Fitting a helical minibinder to a serine protease from Mesotoga

A surface that mixes aromatic and aliphatic side chains with charged groups poses a chemical problem: a binder must cover the oily parts without stranding polar groups away from water. The site here was such a surface, on a serine protease from Mesotoga sp. (possibly one domain of it), and the binder was a three-helix protein of 63 residues. All structures were predicted, and every verdict on binding came from a computed interface score rather than a measurement.

Target sequence: MFSEAFRIAGQFTRPVVVLTRSGLGKVNATCGTFMILNREGWIITVAHLWQSYFMYRQQQAKQDIEPEKKIENHSFWWGGDGKVLKDIKPFPEFDLIIGRLEPFDPEEIFEYPVFATVDELKIGSSLCRIGYPFSRIRASFDEKNSRFIMDGKSLPSLYPIDGIYTRTVEAPAFKGAKNVTKFIETSSPGLLG

Starting binder: SSSDFDELAKLLKKFSEHVEDMTDEERKKLFKDIEKALKKIAKSSSSKFSIFSFIMAAAVSNS

Co-folded model of the target and the binder:
Amino acid sequence: MFSEAFRIAGQFTRPVVVLTRSGLGKVNATCGTFMILNREGWIITVAHLWQSYFMYRQQQAKQDIEPEKKIENHSFWWGGDGKVLKDIKPFPEFDLIIGRLEPFDPEEIFEYPVFATVDELKIGSSLCRIGYPFSRIRASFDEKNSRFIMDGKSLPSLYPIDGIYTRTVEAPAFKGAKNVTKFIETSSPGLLG
Amino acid sequence: SSSDFDELAKLLKKFSEHVEDMTDEERKKLFKDIEKALKKIAKSSSSKFSIFSFIMAAAVSNS
């Protein structure tokens, strides 16, 4: 159990929920993870959470989408009601997005992340992954007000990946390479968010 | 050691520690430097490597 690392990471790690409603009225909720970087409310997350948003925007210009595949409504929930992401800087080739959470109260976070370099990495108890891989989000769509309603009792819980064990491995990036690249090796139980 | 990943970690550390004091020009330069570091990593790494997983591990390991 990575109890101290889990406690500290829980200060700056939050769930993001992507909500869609199809042309047939089906509501889908997908949970991902974002990390709060600093007191100004800048965050980092994976860009692939935005795939449905880009499909939603593209589909608004088209008429021939099957109703089941069409996205009629789209929203993000950034770990709290009324929060939006602004000043978005996408790095799509690397599956990353950086943005600024608004509103943000910096006093809600008692410990912000401090990033190690590879040379500063502490092998063993300090290397773990956490996230929201199995959160079952229940949501519906209020058609009168055109908004998503999340079941507050189904809000995601932070989930440590027990038994994850990391080490730094030096190996060629490919067979025959003349140089050695450091890799972070993890033993994953298949519980990834 | 992989200096490309060290450069990314250094830039993120700078971002987490100093962004409150940055001018708009300094912030634009930092994002540009982050993009440069990411491009170097992409050239030297397979597509199987998750950069987000590395960033999270680096942040958690320092606790």

At the start, the binder's first helix ran past the target's Val118, Phe115 and Trp42. Its second helix covered the target's Phe91 and Phe94, and its third lay against Ile44, Leu96 and Phe115. In each trial, a script made replacements in the running best, initially this starting design.

Trial 1 made the replacement Glu20→Gly in the first helix, and the result was far superior by the score. Glutamate had formed a salt bridge with the target's Arg39, whereas glycine only grazed the target's Glu40. A backbone hydrogen bond to the target's Asn38 passed from binder Phe15 to Ser16, and binder Phe31 traded the target's Trp42 for Phe91. Exposed salt bridges often contribute little, and glycine may have let the helix settle more comfortably against this loop. The variant became the running best.

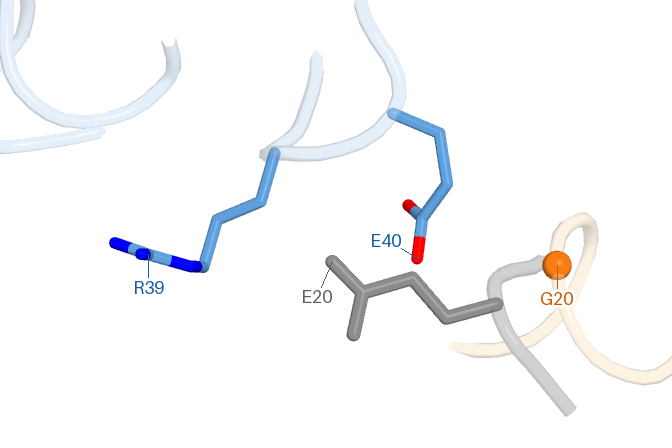
Glu20→Gly beside the target's Arg39 and Glu40, with the old side chain gray, the new residue orange and target residues blue. Dashes in these pictures mark polar contacts in a single prediction; some don't hold up in repeat predictions, and the text doesn't count them.

Trial 2 combined Phe49→Trp, in the loop before the third helix, with Ser53→Asp within that helix, and predicted affinity was essentially unchanged. Tryptophan reached the target's Leu127, where phenylalanine had held no lasting contact, and aspartate turned serine's contact with the target's Arg129 into a salt bridge. However, the binder shifted and its Met56 left the target's Ile130, so gains and losses may have cancelled. Neither replacement was kept.

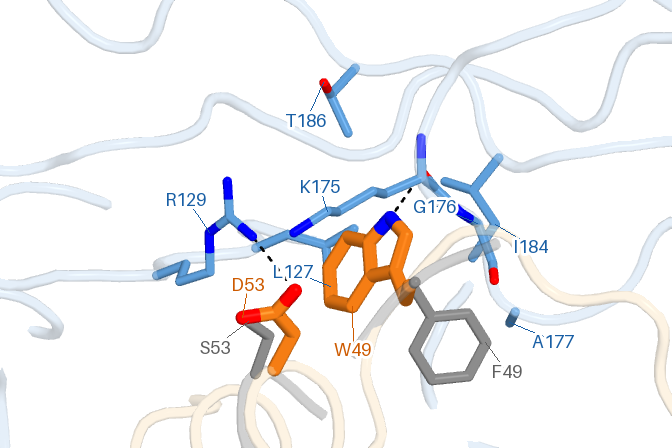
Phe49→Trp and Ser53→Asp near the target's Leu127 and Arg129, with the old binder laid onto the new pose.

Trial 3 paired Ile34→Ala in the second helix with Ala57→Ile in the third, giving a much poorer predicted binder. Ile34 had rested on the target's Phe91, and Ala57 against its Leu127 and Arg129. The variant could not be placed with confidence. Lost hydrophobic cover at one site or crowding at the other could have been responsible, and both replacements were discarded.

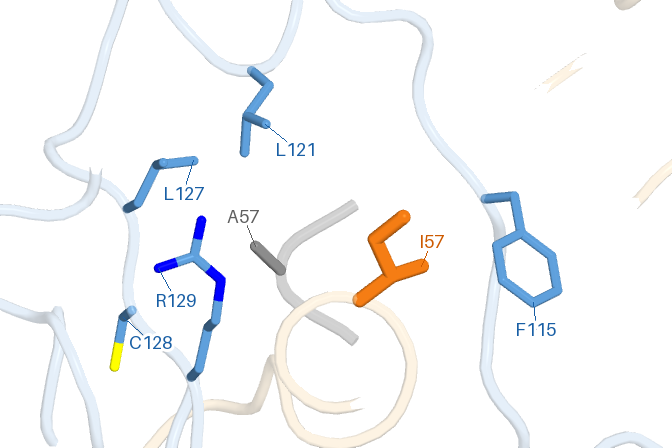
Ala57→Ile near the target's Leu127 and Arg129, with the variant laid onto the earlier design's pose.

In trial 4, Ser47→Tyr in the loop and Phe54→Ser in the third helix came out behind in the prediction. Position 47 had no persistent target contact with either side chain. Phe54 had none in the running best either, and serine merely brushed the target's Leu121. The contacts did not explain the decline, and the pair was dropped.

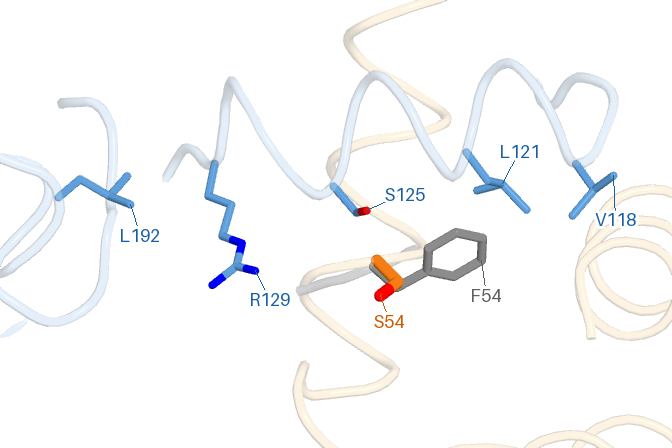
Phe54→Ser with the target's Val118, Leu121 and Arg129.

Trial 5 introduced Phe49→Met and Ile51→Val, which finished about level by the score. Loop position 49 remained clear of the target. Early in the third helix, isoleucine had touched the target's Phe94, and the shorter valine touched Leu96 instead. One hydrophobic contact apparently stood in for another, and the running best was retained.

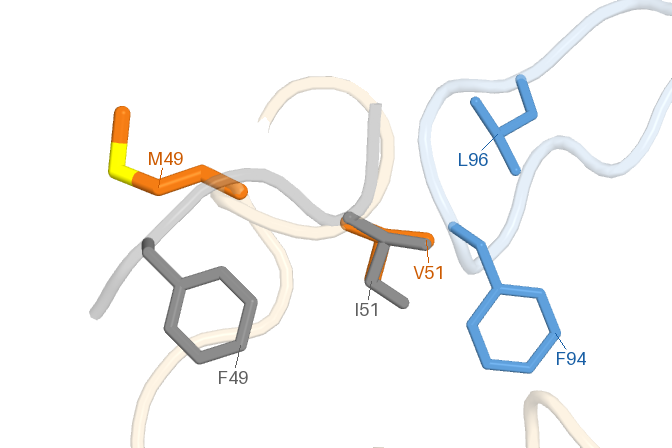
Phe49→Met and Ile51→Val with the target's Phe94 and Leu96, the old binder laid onto the new pose.

Trial 6 made the single replacement Ala59→Met in the third helix, and predicted affinity decreased sharply. Alanine had nestled among the target's Phe12, Met35 and Phe115. Methionine kept those neighbours and also reached Leu37 and Pro113, but the binder moved and its Val60 lost the target's Ala9. The longer side chain probably acted as a wedge in a space suited to a methyl group, so touching more residues did not mean fitting better. Alanine stayed.

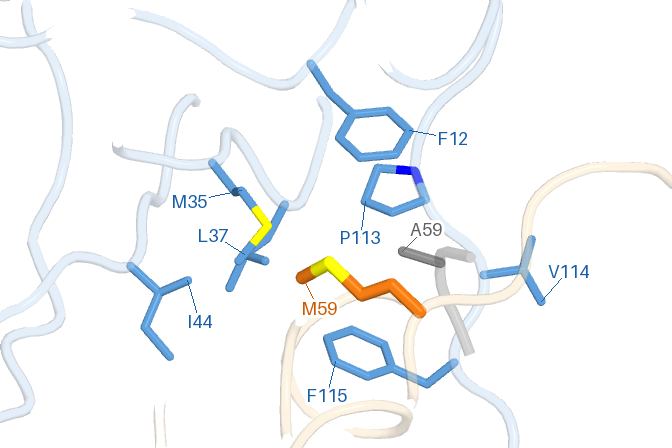
Ala59→Met among the target's Phe12, Met35, Leu37, Pro113 and Phe115.

With Leu12→Ile and Val19→Ile, both in the first helix, trial 7 was far inferior by the score. The two positions still met the target's Phe115 and Trp42, respectively. In the second helix, though, binder Arg27, Phe31 and Leu38 lost contact with the target's Trp42, Phe91 and Leu96, in that order. Modest changes of shape may have disturbed how the helices sat together. Neither replacement was carried forward.

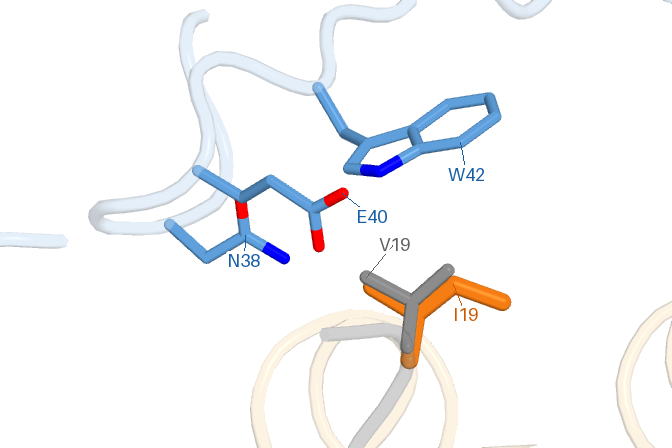
Val19→Ile beside the target's Asn38, Glu40 and Trp42.

Trial 8 placed Asp6→Glu and Leu12→Asp in the first helix, and the design fell far behind in the prediction. Asp6 had lain against the target's Thr117 and Val118, hydrogen-bonding to the Val118 backbone close to the like-charged Asp119. Leu12 had covered the target's Phe115. No reliable binding arrangement emerged. A carboxylate against that aromatic ring was a plausible cause, although the glutamate could have contributed. Both were dropped.

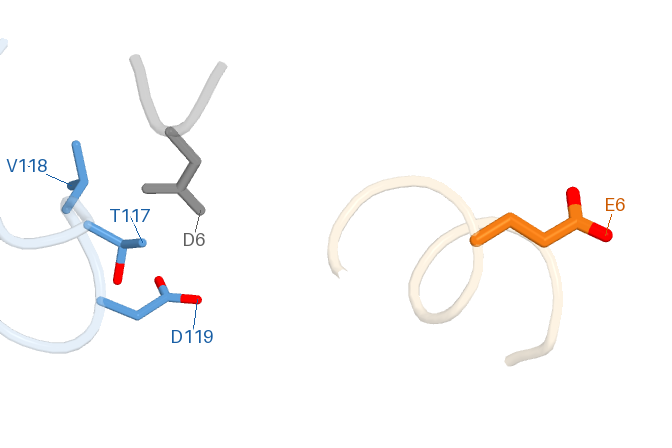
Asp6→Glu near the target's Thr117, Val118 and Asp119, with the variant laid onto the earlier design's pose.

Trial 9 tested Leu12→Gln alone, and it was a much poorer predicted binder. With a neutral amide replacing the leucine that had covered the target's Phe115, the model again found no dependable placement. A change at this position was therefore enough to do the damage, even without a charge. The isoleucine and aspartate variants were consistent with a need for both leucine's hydrophobicity and its shape, though each had carried another replacement. Leucine stayed.

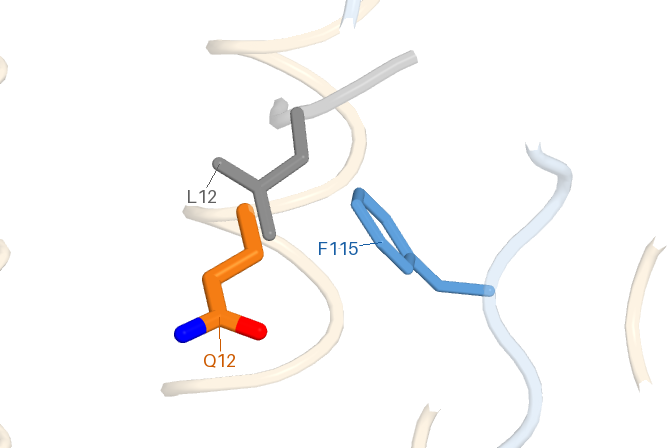
Leu12→Gln beside the target's Phe115.

In trial 10, Phe5→Ile and Ala9→Asp in the first helix brought a large decrease in predicted affinity. Phe5 had made no regular target contact, while Ala9 had lightly touched the target's Phe115, Ala116 and Thr117. The variant's position on the target was uncertain. Aspartate may have been too large and polar for that close approach, or losing phenylalanine may have weakened the binder's own packing. The pair was set aside.

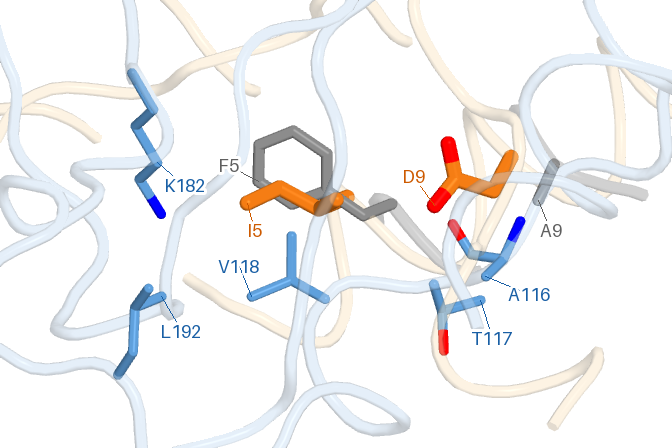
Phe5→Ile and Ala9→Asp near the target's Ala116, Thr117 and Val118.

Trial 11 combined Asp6→Asn in the first helix with Phe31→Tyr in the second, producing a better predicted binder. Asparagine preserved the contacts with the target's Thr117 and Val118, including the hydrogen bond to the backbone, while removing the negative charge near Asp119. Tyrosine lay against the target's Lys89, Phe91 and Ile98, just as phenylalanine had. Relief of repulsion was a reasonable explanation, but neither replacement was tested alone. Both joined Gly20 in the new running best.

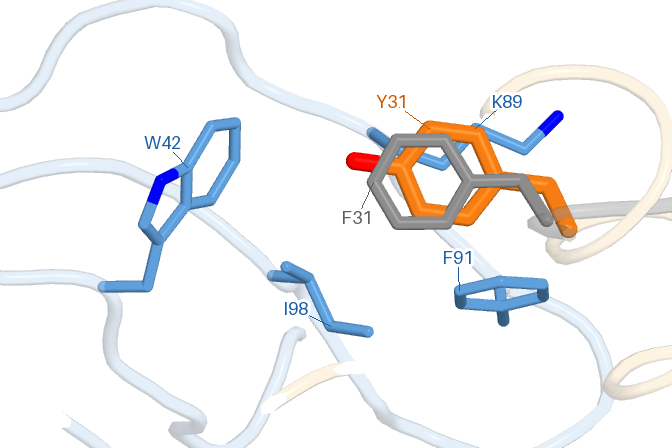
Phe31→Tyr with the target's Trp42, Lys89, Phe91 and Ile98.

Trial 12 made the replacement Leu38→Met in the second helix, with no real change by the score. Methionine met the same target residues as leucine: Phe91, Phe94 and Leu96. Elsewhere, binder Ile55 gained the target's Met35, while binder Ala42 and Met56 lost the target's Phe94 and Ile130. The patch seemed to accept a flexible hydrophobic side chain of similar size. Leucine was retained.

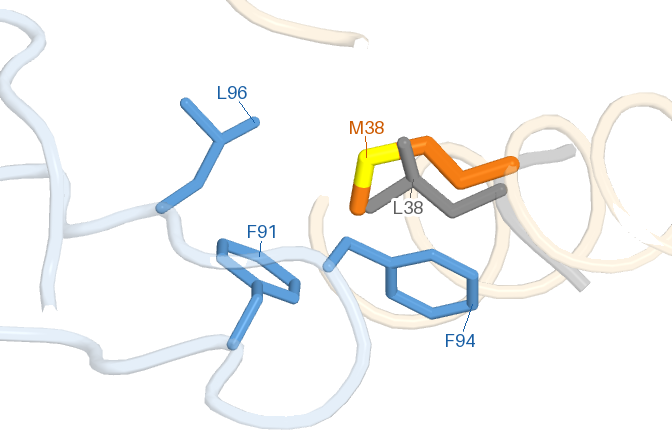
Leu38→Met against the target's Phe91, Phe94 and Leu96.

Arg27→Gln and Glu35→Leu, both in the second helix, came out far behind in the prediction in trial 13. Arginine had lain against the target's Trp42, whereas glutamine only skimmed its Lys89. Leucine kept glutamate's contact with the target's Phe91 and removed a like charge near Glu93, but binder Tyr31 lost the target's Ile98. Arginine often interacts well with tryptophan rings, so its loss may have outweighed any electrostatic relief, though the two effects were not separated. Neither replacement was kept.

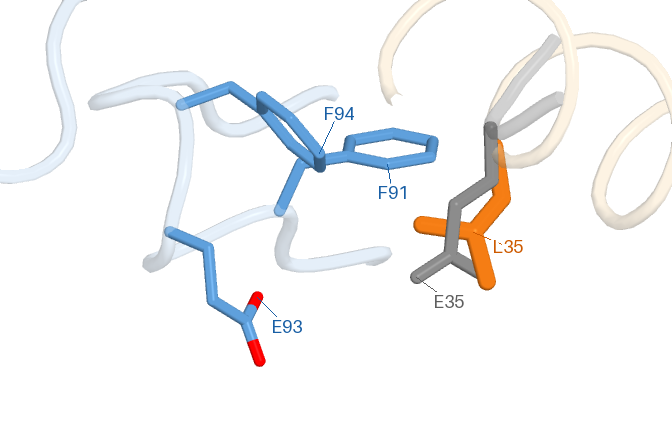
Glu35→Leu near the target's Phe91, Glu93 and Phe94.

Trial 14 joined Lys39→Arg in the second helix to Ala58→Met in the third, and predicted affinity held about steady. Arginine leaned on the target's Phe94 as lysine had. Position 58 kept its hydrogen bond to the target's Ala116, a link between backbones that requires no particular side chain. The binder shifted, its Phe54 gaining the target's Ile184 and its Asn6 losing contact with Val118. The running best stood.

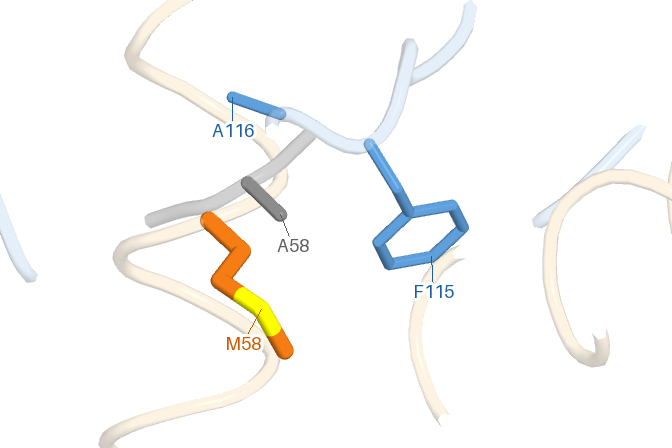
Ala58→Met beside the target's Phe115 and Ala116.

In trial 15, Ser61→Arg in the binder's tail was neither superior nor inferior by the score. Serine had touched the target's Leu121, while arginine hydrogen-bonded to the backbone of its Thr117, and binder Asn62 gained the target's Val114. A hydrogen bond at the rim competes with water, which may explain the lack of benefit. Serine stayed.

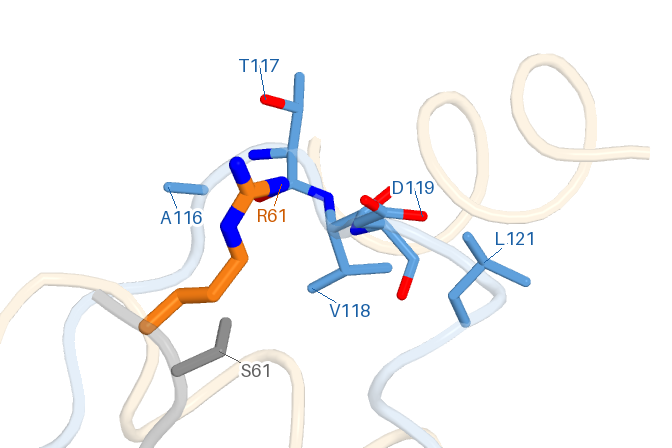
Ser61→Arg near the target's Thr117, Asp119 and Leu121.

Trial 16 put Ile51→Phe and Ile55→Leu into the third helix and gave a comparable predicted binder. Phenylalanine kept isoleucine's contacts with the target's Phe94 and Leu96. Leu55 still touched the target's Phe115 but gave up Ile44 and Leu96, and the binder settled somewhat differently. This stretch appeared to tolerate some reshaping while it remained hydrophobic. The pair was not adopted.

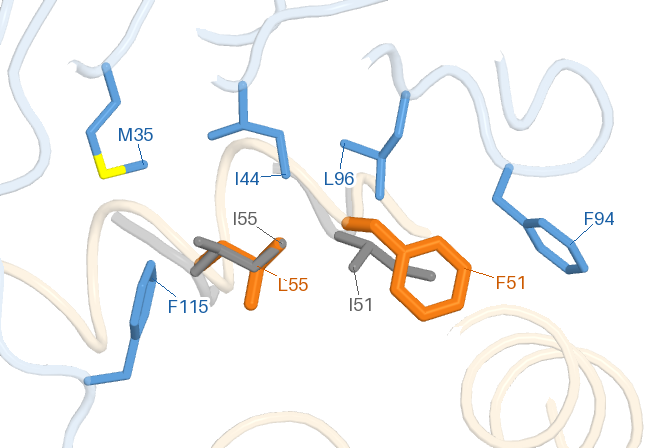
Ile51→Phe and Ile55→Leu among the target's Ile44, Phe94, Leu96 and Phe115.

Trial 17 introduced Leu38→Phe in the second helix and Val60→Ala in the third, and predicted affinity decreased greatly. Leu38 had fitted against the target's Phe91, Phe94 and Leu96, and Val60 against its Ala9 and Phe12. The prediction offered no trustworthy arrangement for the variant. A rigid ring may have crowded a site that had accepted methionine, or alanine may have left a gap at the other position. Both were discarded.

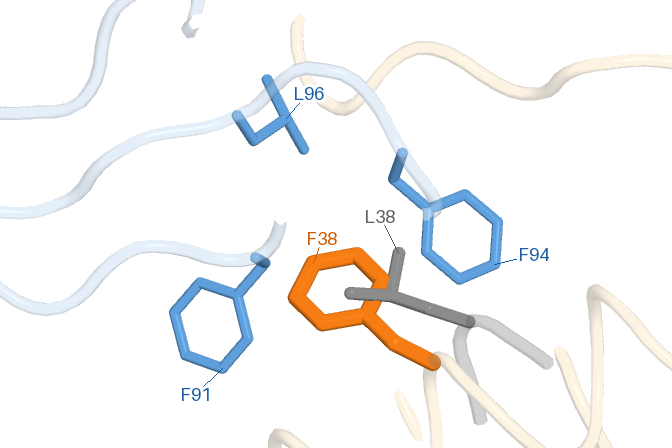
Leu38→Phe with the target's Phe91, Phe94 and Leu96.

Trial 18 made the loop replacement Ser47→Ala, which came out roughly even in the prediction. Neither serine nor alanine engaged the target consistently, so the hydroxyl probably contributed little to the interface. The running best was unchanged.

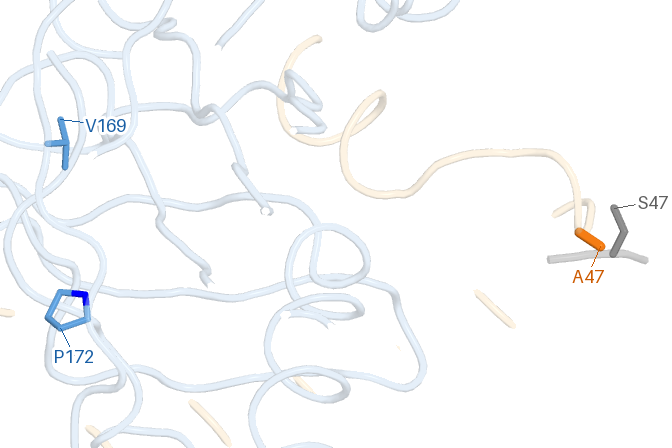
Ser47→Ala with the target's Val169 and Pro172.

The best design overall came from trial 11 and carried Asp6→Asn, Glu20→Gly and Phe31→Tyr. It was a far better predicted binder than the start, with a confidently modelled interface in which Gly20 made a backbone hydrogen bond to the target's Glu40.

Final binder: SSSDFNELAKLLKKFSEHVGDMTDEERKKLYKDIEKALKKIAKSSSSKFSIFSFIMAAAVSNS

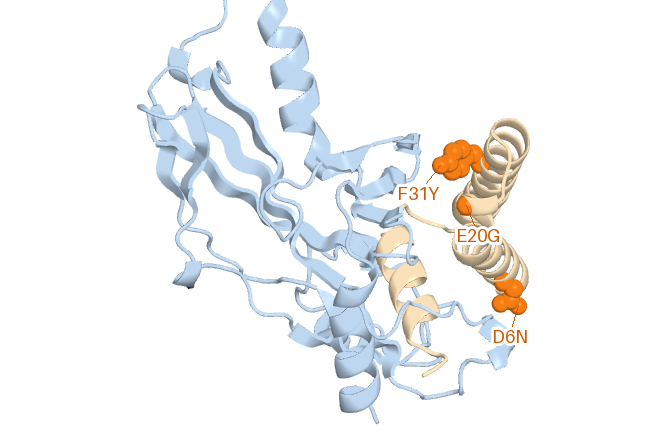
The whole final complex, with the target pale blue, the binder pale orange and side chains that differ from the start as orange spheres.

For this target, the predictions favor closely fitted hydrophobic contacts from all three helices. In the binder, that means leucine at 12 against the target's Phe115, leucine or methionine at 38 against Phe91, Phe94 and Leu96, and a small alanine at 59 among Phe12, Met35 and Phe115. Binder positions 51 and 55 accept some hydrophobic variation, and an aromatic ring at 31 suits the target's Phe91 and Ile98. Binder Phe15 and Phe52 also carry the modelled interface but were never varied. Keeping binder Ala9, Val19, Arg27, Ile34, Ala57 and Val60 is prudent, although each was changed only as part of a pair.

At the edges, the predictions favor glycine at binder position 20, beside the target's Arg39 and Glu40, and, less certainly, a neutral hydrogen-bonding residue at 6, near its Asp119. They argue against polar side chains at binder position 12 and extra bulk at 59, and they give little reason to add salt bridges or hydrogen bonds at the rim for their own sake.